Scientist: The binder covers a largely hydrophobic stretch of strands, with neighbouring helices and loops, on a 3-hydroxylacyl-ACP dehydratase from Desulfobacterales.

The target sequence is: MNIEDLLPHRGRMRLIDTILEVDQAHAVTEATVAAQWPLTTAQGASPLVLIELAAQTAGVCFGWQELQKPVDLRDAARGWLVGVKKALFHIDRISFPSCIVTRTQTFLQVEQYKEIVATASLGERTIAEIHLQVLQADQSAFHDPAD

The starting design, an 89-residue minibinder, is: DDEFDRLFERLVEIREKADELLAEFRENGNERAVRIIKILIEIIDDVIEMAKVIKESDGPEKDELLWILQLMVNYMEAFLEEIEKFAKR

Backbone model:
Amino acid sequence: MNIEDLLPHRGRMRLIDTILEVDQAHAVTEATVAAQWPLTTAQGASPLVLIELAAQTAGVCFGWQELQKPVDLRDAARGWLVGVKKALFHIDRISFPSCIVTRTQTFLQVEQYKEIVATASLGERTIAEIHLQVLQADQSAFHDPAD
Amino acid sequence: DDEFDRLFERLVEIREKADELLAEFRENGNERAVRIIKILIEIIDDVIEMAKVIKESDGPEKDELLWILQLMVNYMEAFLEEIEKFAKR
Repeated sequence: MNIEDLLPHRGRMRLIDTILEVDQAHAVTEATVAAQWPLTTAQGASPLVLIELAAQTAGVCFGWQELQKPVDLRDAARGWLVGVKKALFHIDRISFPSCIVTRTQTFLQVEQYKEIVATASLGERTIAEIHLQVLQADQSAFHDPAD
Repeated sequence: DDEFDRLFERLVEIREKADELLAEFRENGNERAVRIIKILIEIIDDVIEMAKVIKESDGPEKDELLWILQLMVNYMEAFLEEIEKFAKR
């Protein structure tokens, strides 16, 4: 399964190296922090970059869900927005190289709205806990129903 | 400073556009769209509050927080562009 087939937005810098697990509500990814990542200095990366990593990991789950549909039912015009409800960081800076495992779990889903819990780890050490809000738009949601 | 002002102007425009879309979907009776736009507005308002905190912050983390703000503004603009394609005007 190709990572690029699962990510919804073209042109974003891909942080994820490997998809370790994915299903309807859950994704686990692996990524190695590198100097070309955003928010980096000679001393390493800001943990704030983990917000984008969590968002991309959640996007893997959304891409997987879309691939489970027959091709003729897939919504090519789908857009989505990620908000951050809460973010806790347990590390000041992420050194090079560091292999980060990110886990996302859909916690709540009502129509086009989801809340997702994400954790990022270095080995056994949890370094971030992030709660995401996701809002999805598809053509059927915004069509004038009177037509 | 100039970067922040430009981002904040974009954020205000995003908020105004969301209000316009909300009114249009209410007029059209599209209750699902109304619910989605209300959630969008809550997210936008949270980002506006974050922007105000960033403006008053001082220190090395300000540039990193500005990057996050820019990312969120870009996402909100892209999302609104998708919605406008679907909206009837």

Colleague: Its second and third helices make most of the contacts. All structures and binding changes here are computed, not measured in a lab.

Scientist: Should I expect the first round's swaps, Glu64Met + Leu71Ile, to leave binding intact or change it?

Colleague: Change it, much for the worse, in the prediction. In helix 3, Glu64 touches target Leu39, hydrogen-bonds to target Ser46 and pairs with target Arg93, while Leu71 rests against target Glu52. The variant has no reliable placement, so neither swap can be singled out.

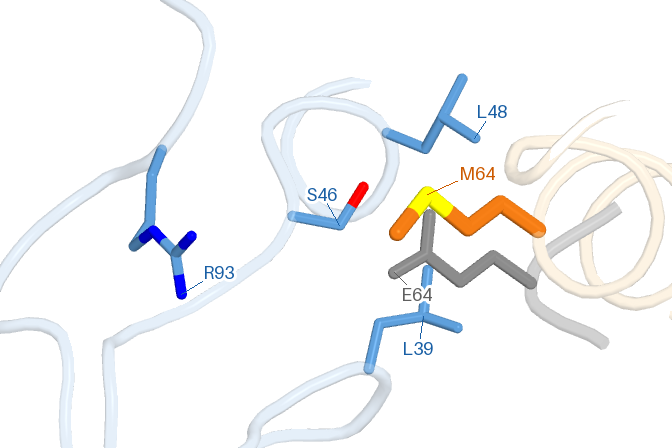
Glu64Met near target Leu39, Ser46, Leu48 and Arg93, with the old side chain gray, the new one orange and target residues blue. The close-ups each come from a single predicted structure, whose polar contacts are dashed; only those that persist from model to model count as bonds in the text.

Scientist: Does Glu64Lys alone impair binding?

Colleague: Yes, predicted binding is impaired. Lysine touches target Leu48 but gives up glutamate's contacts. A positive charge probably suits the neighbourhood of target Ser46 and Arg93 poorly.

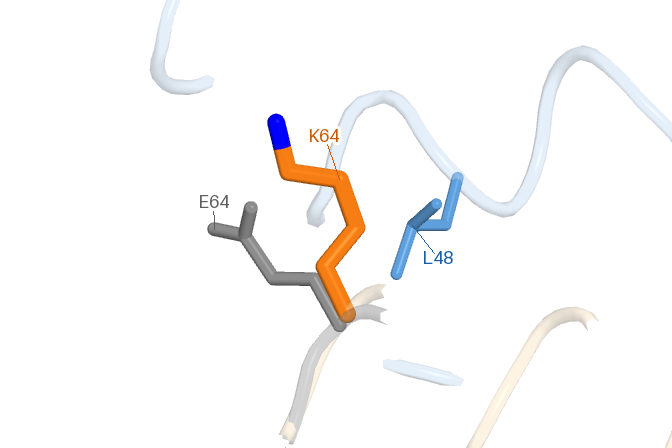
Glu64Lys beside target Leu48, with the old binder laid onto the new pose.

Scientist: Weaker or stronger: the binder with Phe79Leu?

Colleague: Neither, as modelled. This smaller helix 3 side chain keeps target Trp80, Leu135 and Ala137 but loses Leu81 and Gln136. Other contacts rearrange, with binder Leu40 reaching target Val82 and Leu135. The ring seems dispensable, but the starting design remains the running best.

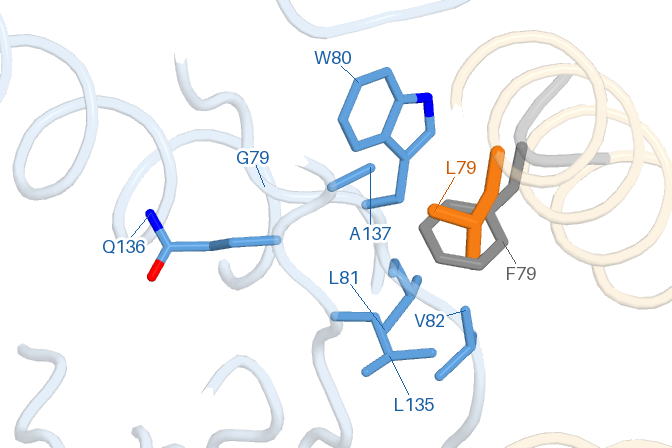
Phe79Leu among target Trp80, Leu81, Leu135, Gln136 and Ala137.

Scientist: What happens to binding when the binder carries Arg32Leu + Ile36Trp?

Colleague: It is predicted to deteriorate sharply. In helix 2, Arg32 lies against target Ala141, and Ile36 fits among target Gln112, Leu135 and Phe142. The variant finds no convincing pose. Tryptophan may be too bulky there, though losing the arginine could also matter.

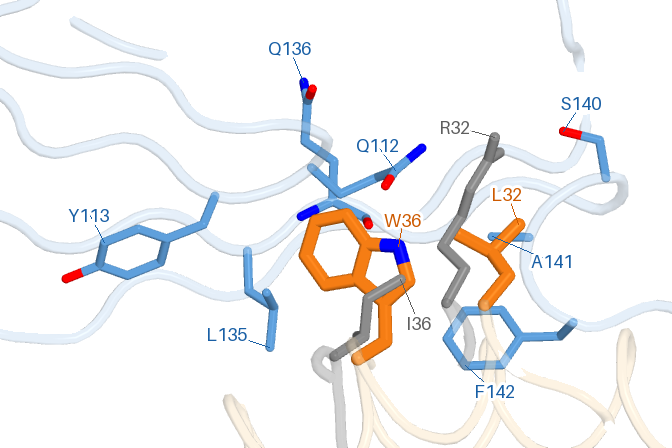
Arg32Leu + Ile36Trp laid onto the earlier design's pose, near target Gln112, Leu135, Ala141 and Phe142.

Scientist: Is the Ile36Thr + Ala78Ser variant worse at binding than the running best?

Colleague: No, it is predicted to be better, and both swaps carry forward. The smaller Thr36 keeps target Leu135 and Phe142 while leaving Gln112. In helix 3, Ala78 has no consistent contact, whereas serine's hydroxyl hydrogen-bonds to target Trp80. Binder Leu40 and Ile43 also settle on target Val82. Either swap could be responsible.

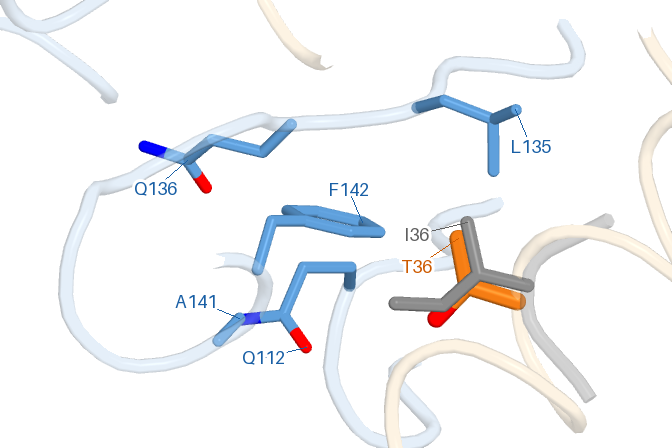
Ile36Thr beside target Gln112, Leu135 and Phe142.

Scientist: Can you tell me how binding shifts, if at all, with Ala33Val?

Colleague: It shifts upward in the prediction, so Val33 stays. Both side chains touch target Phe142 from helix 2, but the surroundings change. Binder Thr36 gains a hydrogen bond to target Gln112, Ile43 reaches target Tyr113, and Leu65 reaches target Leu48, while some contacts with target Ala141 and Phe142 disappear. The larger valine may reseat the binder slightly.

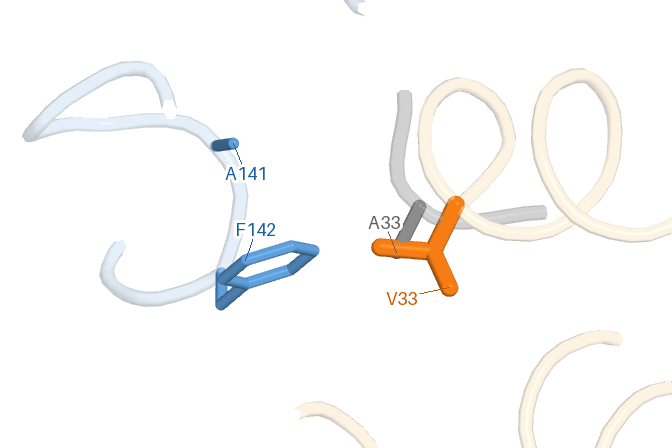
Ala33Val beside target Ala141 and Phe142.

Scientist: Should I expect Ile39Leu to preserve binding or change it?

Colleague: Expect a change for the worse. Both residues lie against target Tyr113 from helix 2, but binder Met72 loses target Val82. Isoleucine's branching near the backbone may fit better, although the contacts explain little.

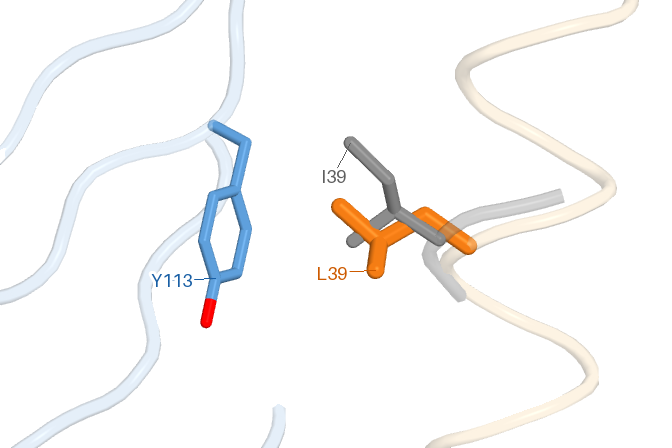
Ile39Leu against target Tyr113.

Scientist: Does Glu64Asp + Tyr75His impair binding?

Colleague: No, it improves predicted binding, and the pair joins the running best. The shorter Asp64 keeps target Leu39 and the hydrogen bond to Ser46, without the Arg93 salt bridge. In helix 3, Tyr75 hydrogen-bonds to target Arg12 and touches Trp80 and Leu81. Histidine keeps those last two, trades Arg12 for Leu7, and hydrogen-bonds to the Leu81 backbone. Binder Arg89 also pairs with target Asp144. This round alone cannot divide the credit.

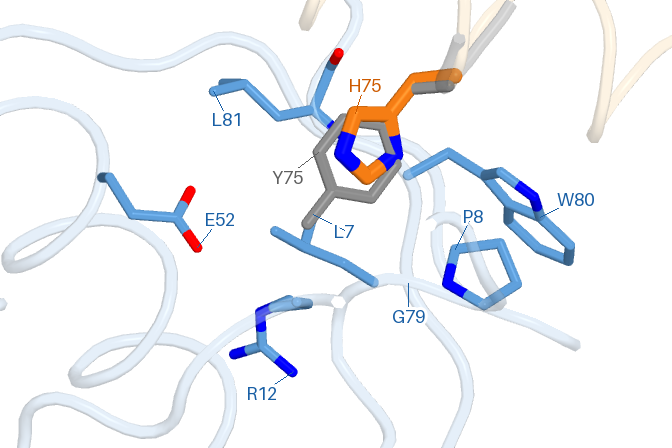
Tyr75His among target Leu7, Arg12, Trp80 and Leu81.

Scientist: With Asp64Trp + Phe79Trp, is the binder weaker or stronger?

Colleague: Weaker, by prediction, despite added contacts. Trp64 spreads over target Leu39, Ser46 and Leu48 but loses the hydrogen bond to Ser46. Trp79 keeps target Trp80 and Leu135 and adds a hydrogen bond to Gln112. Removing the acid at binder position 64 may be the cost, as with lysine, but bulk at 79 could contribute.

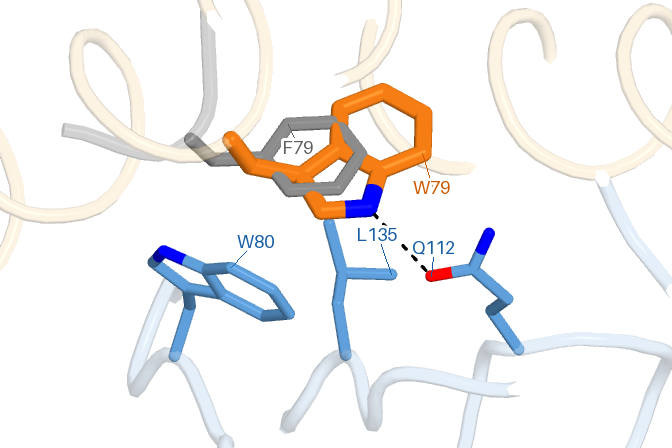
Phe79Trp near target Trp80, Gln112 and Leu135.

Scientist: What happens to binding with Asn74Tyr + Ser78Phe?

Colleague: It probably deteriorates, according to the prediction. In helix 3, Asn74 only grazes target His9, while tyrosine reaches target Leu7. Phe78 leans on target Trp80 but cannot make serine's hydrogen bond. The salt bridges from binder Arg32 to target Asp138 and binder Arg89 to target Asp144 also vanish. The added rings apparently do not repay those polar losses.

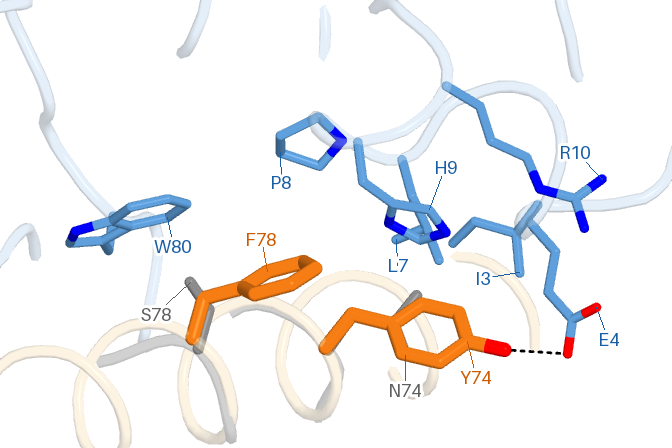
Asn74Tyr + Ser78Phe near target Leu7, His9 and Trp80.

Scientist: Does the Leu40Ile + Ile68Leu variant bind worse than the running best?

Colleague: Yes, it is modelled as worse. In helix 2, Leu40 rests on target Val82, whereas isoleucine touches Leu135 instead. In helix 3, Ile68 covers target Leu48 and Ile51, and leucine keeps only Ile51. Both swaps preserve size and hydrophobicity, which suggests that shape matters in at least one spot.

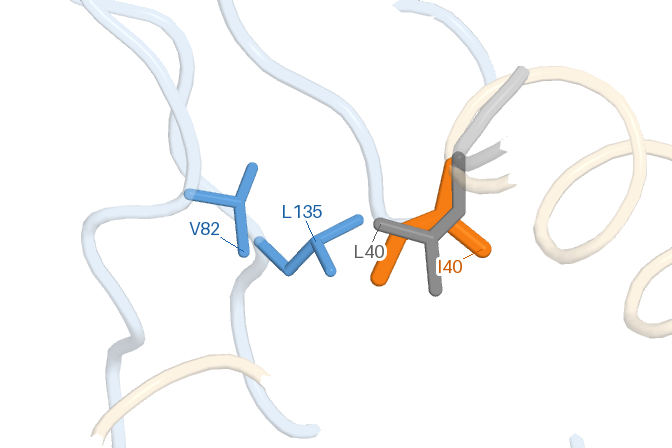
Leu40Ile near target Val82 and Leu135.

Scientist: How does binding shift, if at all, with Leu65Val + Phe86Tyr?

Colleague: No real shift is predicted, so neither is kept. Both sit in helix 3. The shorter Val65 only brushes target Leu48, which leucine packs against, and Tyr86 meets target Phe142 as phenylalanine does. These positions appear to tolerate modest changes.

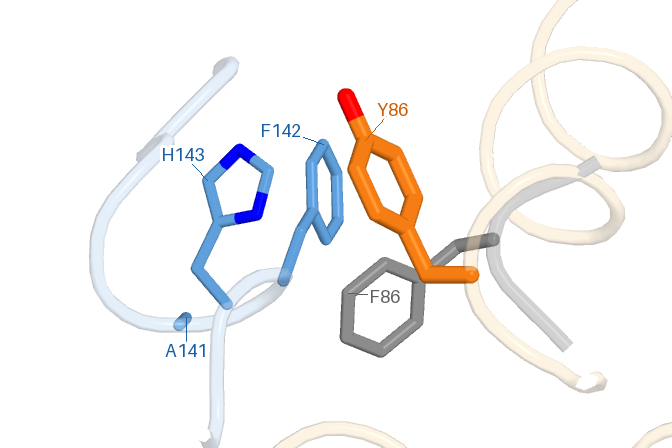
Phe86Tyr near target Ala141, Phe142 and His143.

Scientist: Should I expect the reversal Asp64Glu to leave binding intact or change it?

Colleague: Leave it intact, computationally, and Asp64 stays. Glutamate keeps target Leu39 and the Ser46 hydrogen bond, and restores the salt bridge to target Arg93 without evident benefit. Either acid serves, which points to His75 as the likely source of the earlier paired gain.

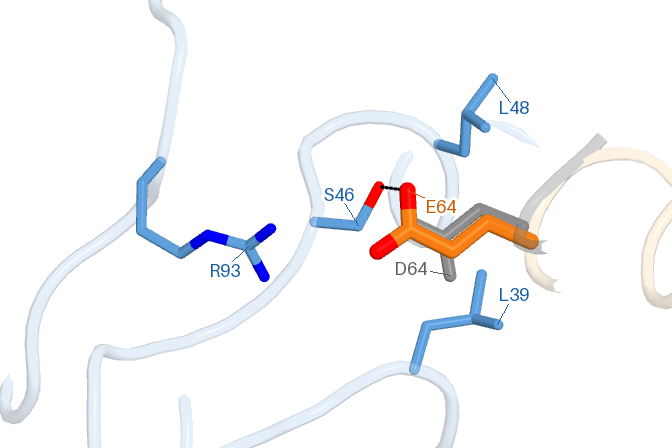
Asp64Glu near target Leu39, Ser46 and Arg93.

Scientist: Does His75Met impair binding?

Colleague: No, predicted binding is about level, and His75 is retained. Methionine keeps target Trp80 and Leu81, exchanges Leu7 for Arg12, and lacks the backbone hydrogen bond. That bond therefore looks optional. What may matter is packing here with something less bulky than tyrosine.

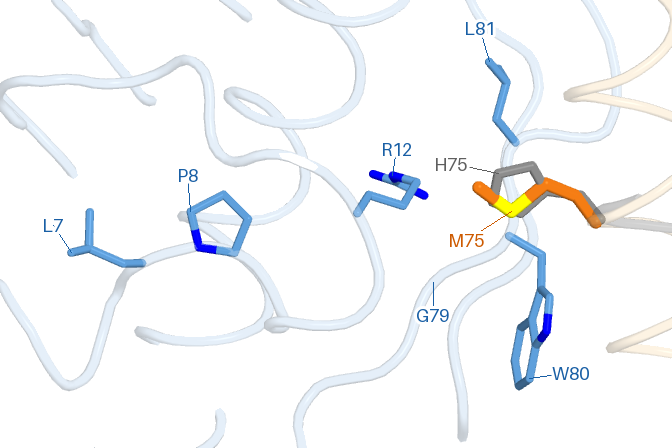
His75Met among target Leu7, Arg12, Trp80 and Leu81.

Scientist: Weaker or stronger with Leu65Lys + Leu71Met?

Colleague: Neither, in the prediction, so the running best stands. Lys65 largely withdraws from target Leu48. Leu71 only skims target Glu52 and Leu81, while the longer methionine packs against Leu81. The changes may offset each other, or both may be minor.

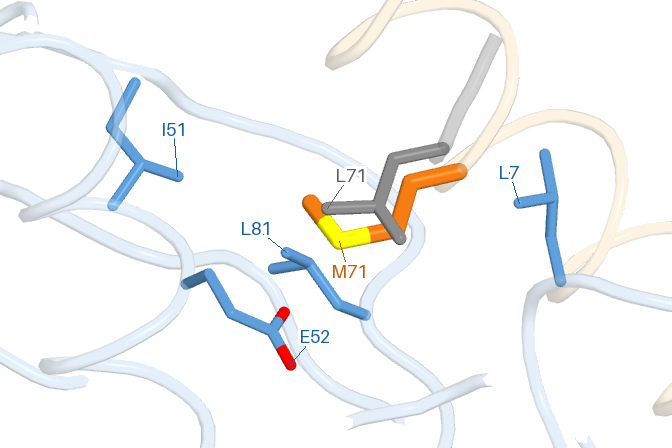
Leu71Met near target Glu52 and Leu81.

Scientist: What happens to binding when the binder carries Phe79Met + Glu82Pro?

Colleague: Modelled binding falls steeply. Met79 still touches target Trp80 and Leu135. Glu82 pairs with target Arg78 and lies against Trp80, but proline loses both and just grazes target Phe142. Binder Ser78 also loses its hydrogen bond to target Trp80. Proline lacks the backbone NH that a helix needs, so distortion of helix 3 is a plausible cause, though the swap is not isolated.

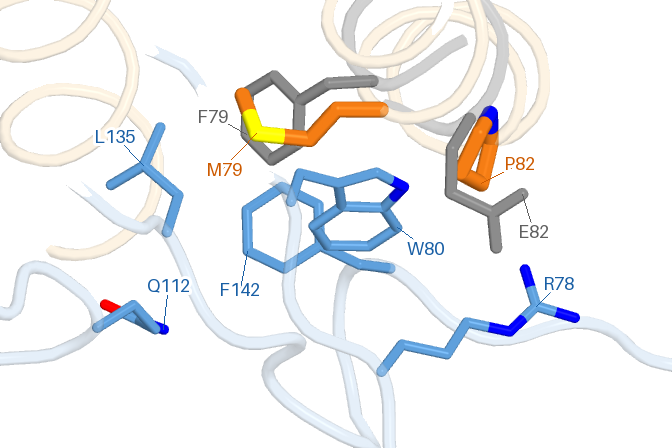
Phe79Met + Glu82Pro near target Arg78, Trp80, Leu135 and Phe142.

Scientist: Is the Phe79Tyr + Glu82Ile variant worse at binding than the running best?

Colleague: No, it is predicted to be equivalent, and is not adopted. Tyr79 keeps target Trp80 and Leu135 and adds a hydrogen bond to Gln112. Ile82 still touches target Trp80 without pairing with Arg78. That salt bridge seems expendable, which supports the idea that proline's problem lies in the backbone.

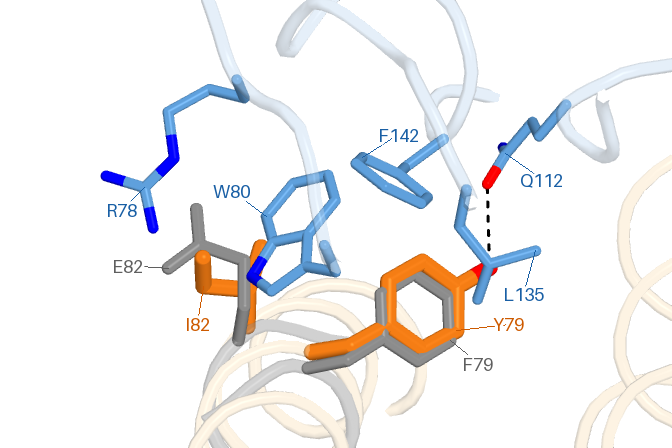
Phe79Tyr + Glu82Ile near target Arg78, Trp80, Gln112 and Leu135.

Scientist: Which design is best overall?

Colleague: The one carrying Ala33Val + Ile36Thr + Glu64Asp + Tyr75His + Ala78Ser. It is predicted to bind far better than the start, with a confidently modelled interface.

Its sequence is: DDEFDRLFERLVEIREKADELLAEFRENGNERVVRTIKILIEIIDDVIEMAKVIKESDGPEKDDLLWILQLMVNHMESFLEEIEKFAKR

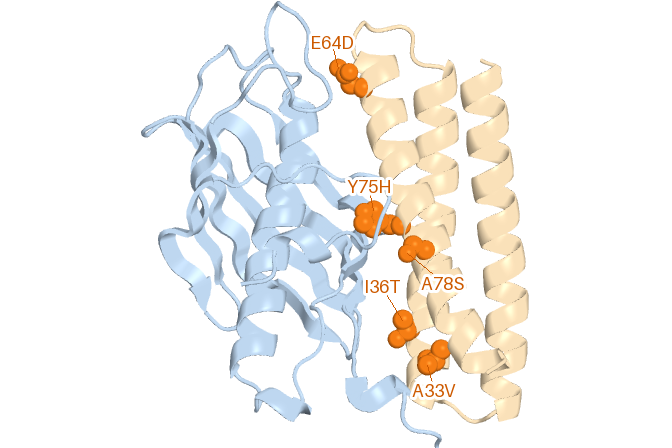
The whole final complex, with the target pale blue, the binder pale orange and side chains that differ from the start as orange spheres.

Scientist: So what does this target want from a binder?

Colleague: The predictions favor a well-fitted hydrophobic centre. Binder Leu40, Ile43, Met72 and Met76 gather on target Val82, and binder Ile39 meets target Tyr113. Binder Trp67 covers target Pro38 and Leu39, while binder Ile68 covers target Leu48 and Ile51. Exchanging leucine and isoleucine fares poorly at binder position 39, and at 40 and 68 together.

Around that centre, they favor valine at binder position 33, an acid at 64 to hydrogen-bond with target Ser46, and histidine or methionine at 75 against target Trp80 and Leu81. The small hydroxyl residues Thr36 and Ser78, introduced together, supply hydrogen bonds to target Gln112 and Trp80. Binder position 79 takes phenylalanine, leucine or tyrosine against target Trp80 and Leu135, and 65 is forgiving. Binder Arg32, Arg35 and Arg89 meet acidic target residues at the rim, though the Arg89 bridge can go without a predicted penalty.

They argue against a non-acidic residue at binder position 64 and, on evidence from paired swaps, against large rings at 36 or 78 and proline within helix 3. On this surface, extra contacts alone do not ensure better predicted binding.